The target is a dehydrogenase, possibly just one domain of it.

Target sequence: MNRTARAFWLDSPGRGVIRDIALPAPGADEVLVRSLYSGVSRGTETLVFRGGVPENQHTAMRAPFQEGDFPAPVKYGYLNVGVVEEGPETLVGRTVFCLYPHQTRYVVPANAVTPYRTGCPPGGPSSPAPWRPPSTRSGTRHPW

Starting binder sequence: QILELKEKAKKGGTIFIKMESEKFRLAVAKSAGDVNEGDFVELSPEIAKNLEDAFNFVFKNLF

All structures and binding effects described here were predicted by computation, and none was measured in a laboratory.

## Trial 1: S31Q

The S31Q variant was predicted to keep about the affinity of the starting binder. In a binder loop, S31 had made no steady contact, whereas the longer glutamine reached target P130. That extra touch apparently added little, and the starting design remained the parent sequence.

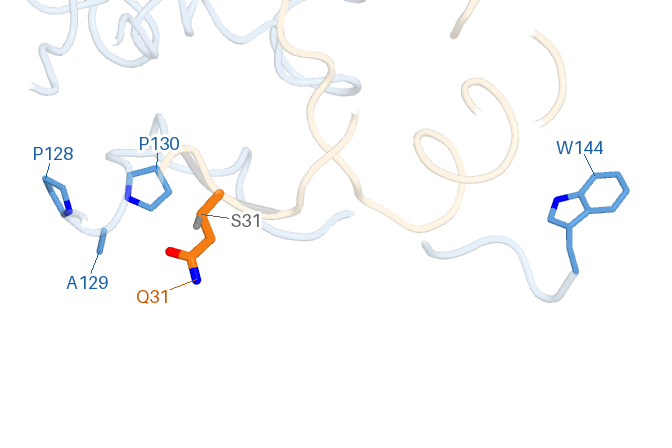
S31Q beside target P128, A129, P130 and W144, with the old side chain gray, the new one orange and target residues blue. Throughout, dashed lines are the polar contacts of just the one model drawn; a bond that most other predictions lack is treated as absent in the text.

## Trial 2: G33D and F59Y

The predicted effect of G33D with F59Y was stronger binding. On the binder's second helix, Y59 kept the phenylalanine's contacts with target F8, V40, E45 and F49 and added a hydrogen bond to E45. Binder loop position 33 only grazed the target before and after. The tyrosine hydroxyl offered the likelier explanation, though neither replacement was tested alone. Both entered the parent sequence.

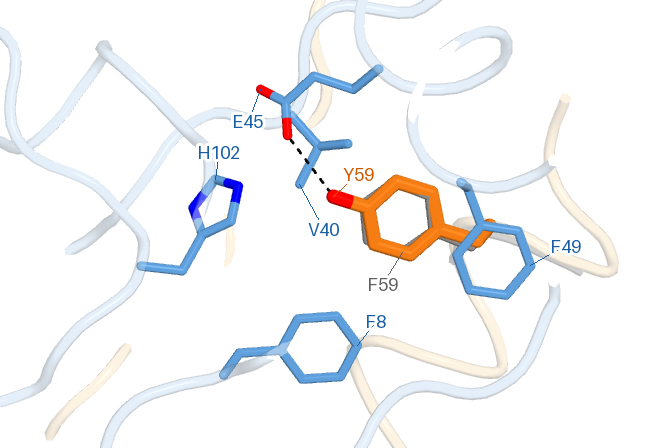
F59Y among target F8, V40, E45, F49 and H102.

## Trial 3: K18G, E20R and N56S

Together, K18G, E20R and N56S rendered the modelled binder less sticky toward the target. Binder R20 brought a positive loop residue close to target R34, while S56, on the second helix, lost the asparagine's packing on target F8 and G16 and its hydrogen bond to the G16 backbone. Binder position 18 stayed marginal, although glycine may have loosened its strand. Any of these could have hurt, and none was kept.

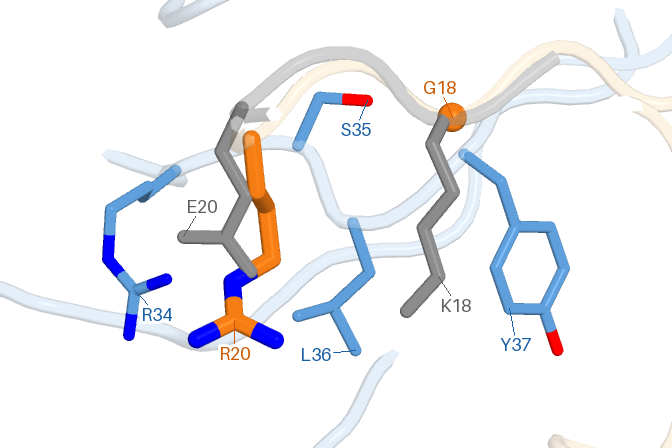
E20R and K18G alongside target R34, S35, L36 and Y37.

## Trial 4: I15F

The bottom line on I15F was essentially unchanged predicted binding. This binder strand residue held target V40 through a hydrogen bond between backbones, which either side chain allowed. Elsewhere, binder D33 gained contacts with target G123 and S127, and binder F63 lost target S41. The parent sequence stayed as it was.

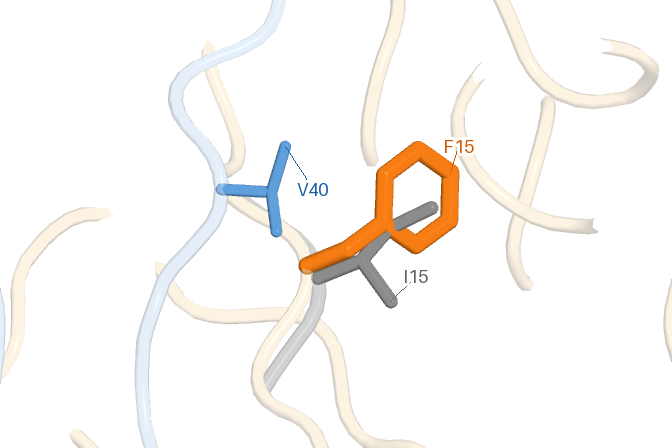
I15F next to target V40.

## Trial 5: I17Q, Y59F and K60L

The variant with I17Q, Y59F and K60L was predicted to lose affinity. Binder Q17 preserved the strand's backbone bond to target S38, and binder L60 lay against target F49 as the lysine had. The visible loss was the hydrogen bond from binder Y59 to target E45. That fitted a useful role for the hydroxyl, without clearing the other two replacements. All three were dropped.

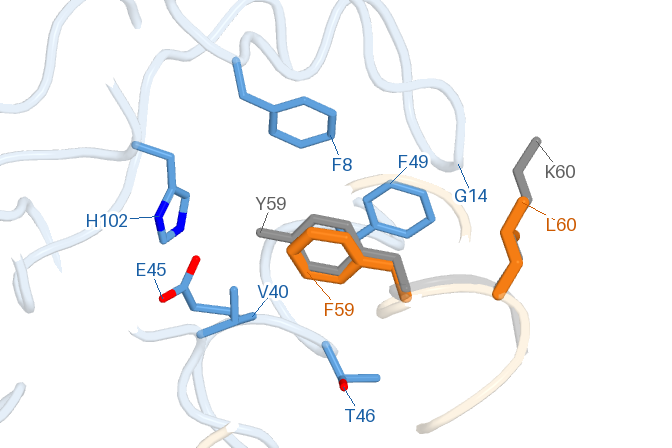
Y59F and K60L with target F8, V40, E45, F49 and their neighbours.

## Trial 6: F40L, L51T and F63E

The expected effect of F40L, L51T and F63E was much weaker binding. The binder's terminal F63 had rested on target V40, S41 and R42, but glutamate made only a backbone hydrogen bond to R42. Binder L40, in a loop, still met target Y37, and binder T51, on the second helix, still met target I18. Each replacement reduced nonpolar surface, so the damage may have been shared. None was carried forward.

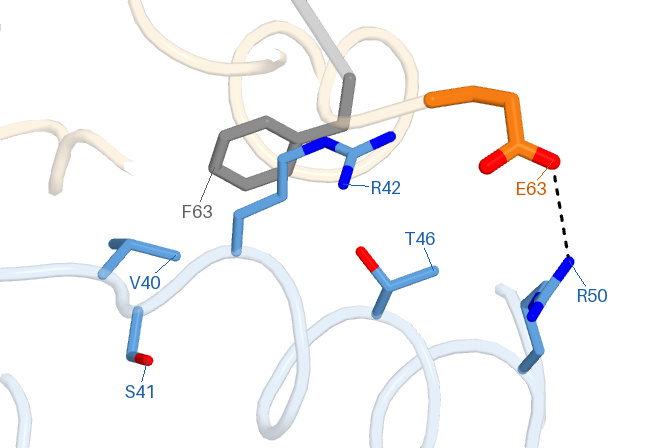
F63E near target V40, S41, R42, T46 and R50.

## Trial 7: A32F

A32F made the binder less sticky in the prediction. The small loop alanine had sat against target F97, with its backbone hydrogen-bonded to target Y116. Phenylalanine instead lay against target Y37, V81, P122 and G123, while binder F16 and V35 both lost Y37. The ring probably did not fit the alanine's space and disturbed its neighbours. The parent sequence kept A32.

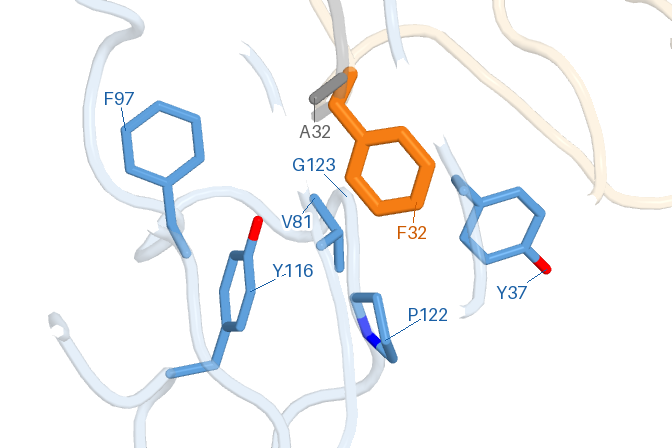
A32F among target Y37, V81, F97, Y116, P122 and G123.

## Trial 8: V35M and F63E

For V35M with F63E, the computed verdict was far poorer binding. Binder M35 still touched target Y37 but lost the loop's backbone hydrogen bonds to target Y116 and R117. Binder E63 left target V40, S41 and R42 for a salt bridge with R50. As in trial 6, glutamate gave up the terminal packing, and an ion pair seemed a poor substitute, though F63E was not isolated in either case. Both replacements were discarded.

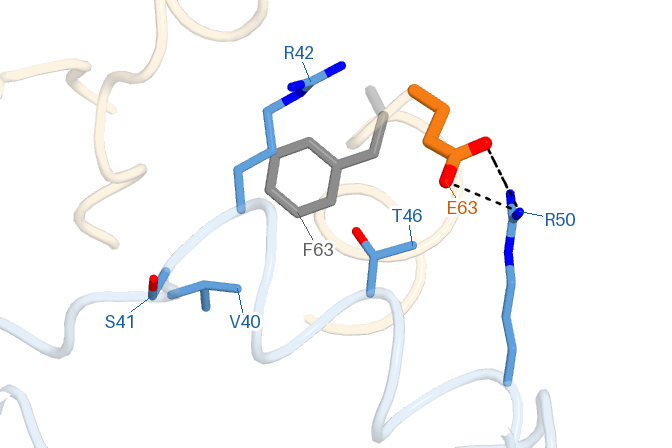
F63E with target V40, S41, R42, T46 and R50.

## Trial 9: N36H and F55Y

The variant carrying N36H and F55Y was predicted to lose affinity. On the second helix, binder Y55 retained target F8, V40 and H102 and added a hydrogen bond to S38. However, binder H36 lost the loop asparagine's hydrogen bond to target R117, and binder M19 lost its packing on target L36 and Y37. The new bond apparently did not cover those costs, and neither replacement was kept.

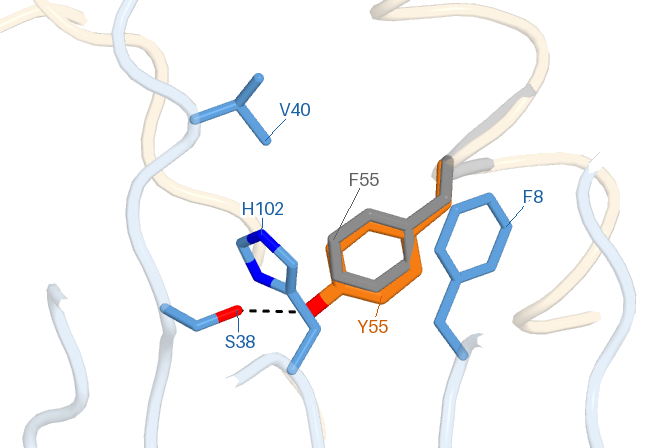
F55Y among target F8, S38, V40 and H102.

## Trial 10: A32G, L51A and Y59E

The modelled effect of A32G, L51A and Y59E was much weaker binding. Binder G32 lost target F97 and Y116, and binder E59 abandoned the tyrosine's largely hydrophobic site for a salt bridge with target R50. Binder A51 still reached target I18 and now also F8. The whole binder shifted, and its T14 came off target G39 and V40. Removing so much nonpolar bulk plausibly unseated it. The parent sequence was unchanged.

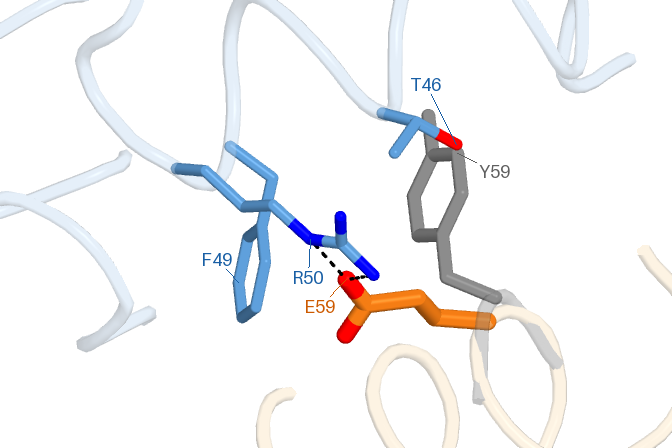
Y59E near target T46, F49 and R50, with the old binder laid onto the new pose.

## Trial 11: E20N

E20N left the modelled binder about as sticky as the parent sequence. Binder E20 had only brushed the target in that model, whereas asparagine lay against target R34 and hydrogen-bonded to the backbones of S35 and T104. Meanwhile binder M19 lost target H102 and binder N56 lost target F8, perhaps cancelling the gain. The replacement was not adopted.

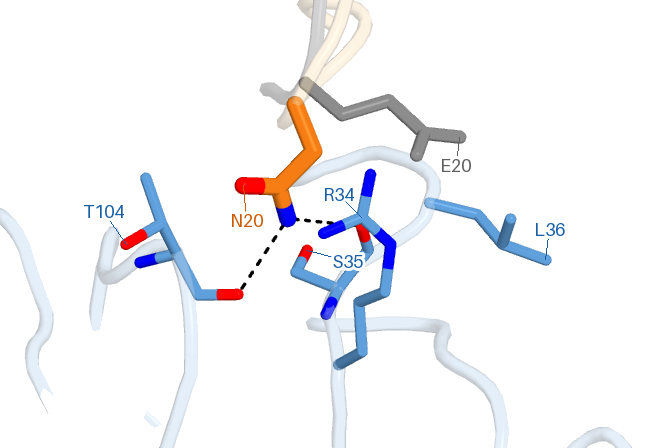
E20N beside target R34, S35, L36 and T104.

## Trial 12: F40I

The bottom line on F40I was far poorer predicted binding. Binder F40 had packed against target Y37, which isoleucine hardly reached. New contacts from binder K18 and D33 did not rescue the variant. This single replacement suggested that the aromatic ring mattered, either against Y37 or in supporting the binder's own fold, and it cast suspicion on F40L in trial 6. F40 stayed.

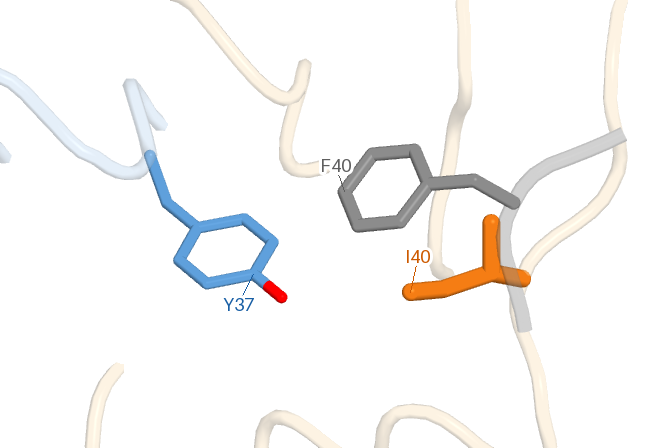
F40I next to target Y37.

## Trial 13: K18M, M19L and F55Q

The variant with K18M, M19L and F55Q was expected to lose affinity. Binder M18 remained peripheral. In the adjoining loop, L19 kept the backbone bond to target L36 but no longer packed against L36, S38, H102 or Q103. Binder Q55 gained a hydrogen bond to target H102 and lost target V40. A polar amide may have suited that site less than a ring, although the replacements were not separated. All were dropped.

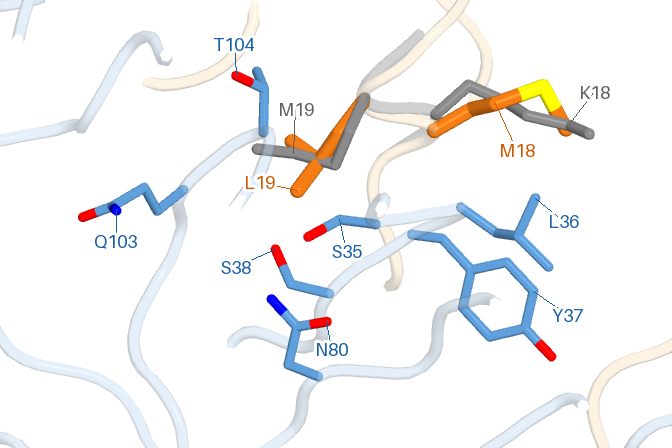
M19L and K18M along target S35 to S38, with N80, Q103 and T104.

## Trial 14: I15F, M19L and E20D

The predicted effect of I15F, M19L and E20D was stronger binding. Binder F15 and L19 kept their backbone bonds to target V40 and L36, respectively, though leucine covered less of the target than methionine. Binder D20 settled against target L36. Nearby, binder F16 gained target S38, binder K18 gained target Y37, and binder E22 formed a salt bridge with target R6.

The strand and loop may have seated better as a unit. I15F had been neutral alone and M19L had belonged to a losing set, but that did not establish E20D as the cause. All three entered the parent sequence.

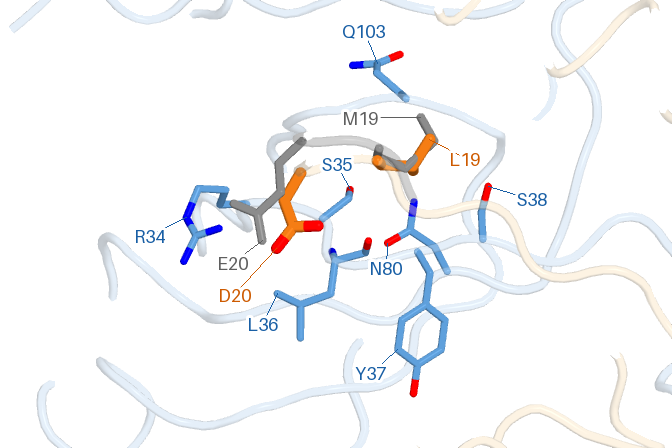
M19L and E20D along target R34 to S38, with N80 and Q103.

## Trial 15: F15L, D20Q and E52R

F15L, D20Q and E52R rendered the binder far less sticky in the prediction. It could not be placed reliably on the target, so no new contacts could be read. In the parent sequence, binder F15 had bonded to the target V40 backbone and binder D20 had touched target L36. On the second helix, E52 had lain against target V17 and I18 and hydrogen-bonded to the I18 backbone. Arginine cannot accept such a bond through its side chain, but that explanation remained a guess. None of the three was kept.

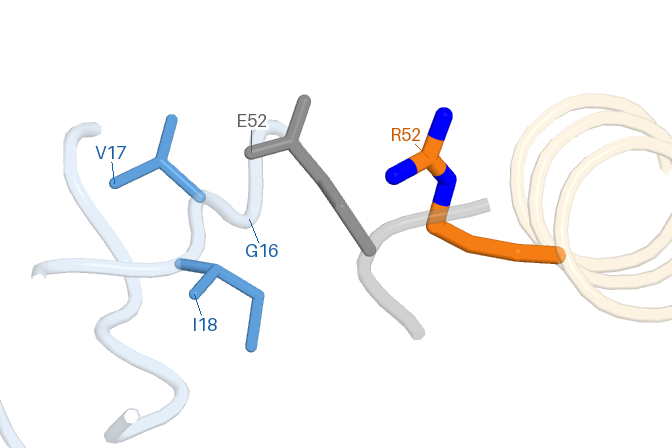
E52R near target G16, V17 and I18, with the variant laid onto the earlier design's pose.

## Trial 16: F63L

For F63L, the computed verdict was improved binding. Binder L63 kept the packing on target V40 and R42, though the backbone hydrogen bond to R42 disappeared. Binder A9 and F15 now also reached target R42, and binder D33 gained a backbone bond to target G123. A smaller but still hydrophobic residue probably let its neighbours close around the arginine. The replacement was kept.

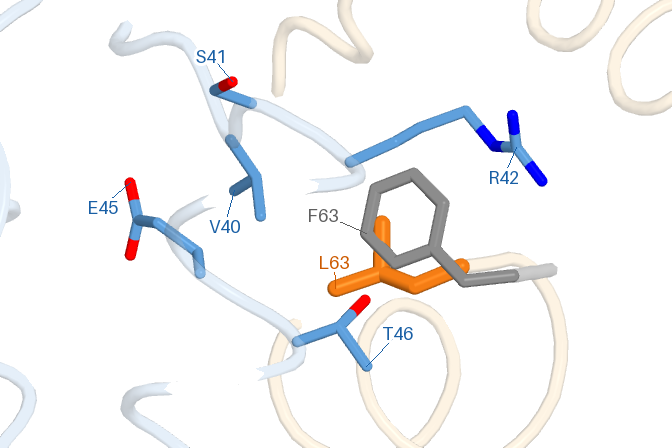
F63L beside target V40, S41, R42, E45 and T46.

## The resulting binder

The best design came from trial 16 and carried I15F, M19L, E20D, G33D, F59Y and F63L. It was predicted to bind far better than the starting design, with a confidently modelled interface.

Final binder sequence: QILELKEKAKKGGTFFIKLDSEKFRLAVAKSADDVNEGDFVELSPEIAKNLEDAFNFVYKNLL

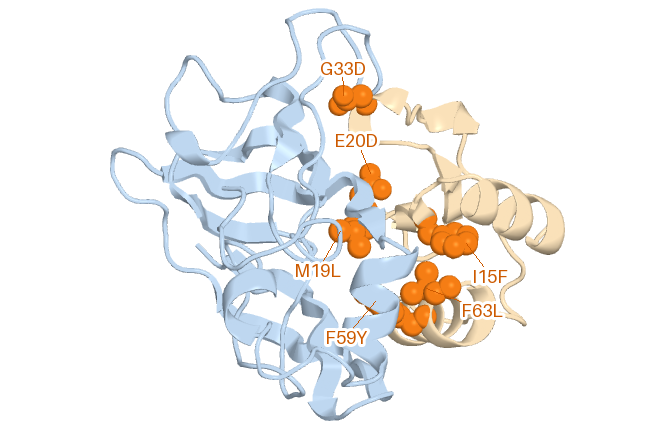
The whole final complex, with the target pale blue, the binder pale orange and side chains that differ from the start as orange spheres.

## What the target favored

The predictions favored a binder strand and loop that paired through the backbones of positions 15, 17 and 19 with target V40, S38 and L36. Side chains had some freedom here, and the best combination held F15, L19 and D20. In the final model, acidic binder residues 20 and 22 met target R34 and R6. The clearest loop preferences were an aromatic F40 against target Y37 and a small A32 against target F97.

Along the second helix, the favored designs placed binder L51 and E52 on target I18, binder N56 at the target G16 backbone, and binder F55 and Y59 over target F8 and V40, with the tyrosine also bonding to target E45. At binder position 63, leucine was preferred to phenylalanine.

The predictions argued directly against phenylalanine at binder position 32 and isoleucine at 40. With less certainty, because the replacements came in groups, they disfavored arginine at 20 or 52, more polar residues at 55, and glutamate at 59 or 63. New hydrogen bonds and salt bridges tended to accompany better predicted binding only when the main hydrophobic packing survived.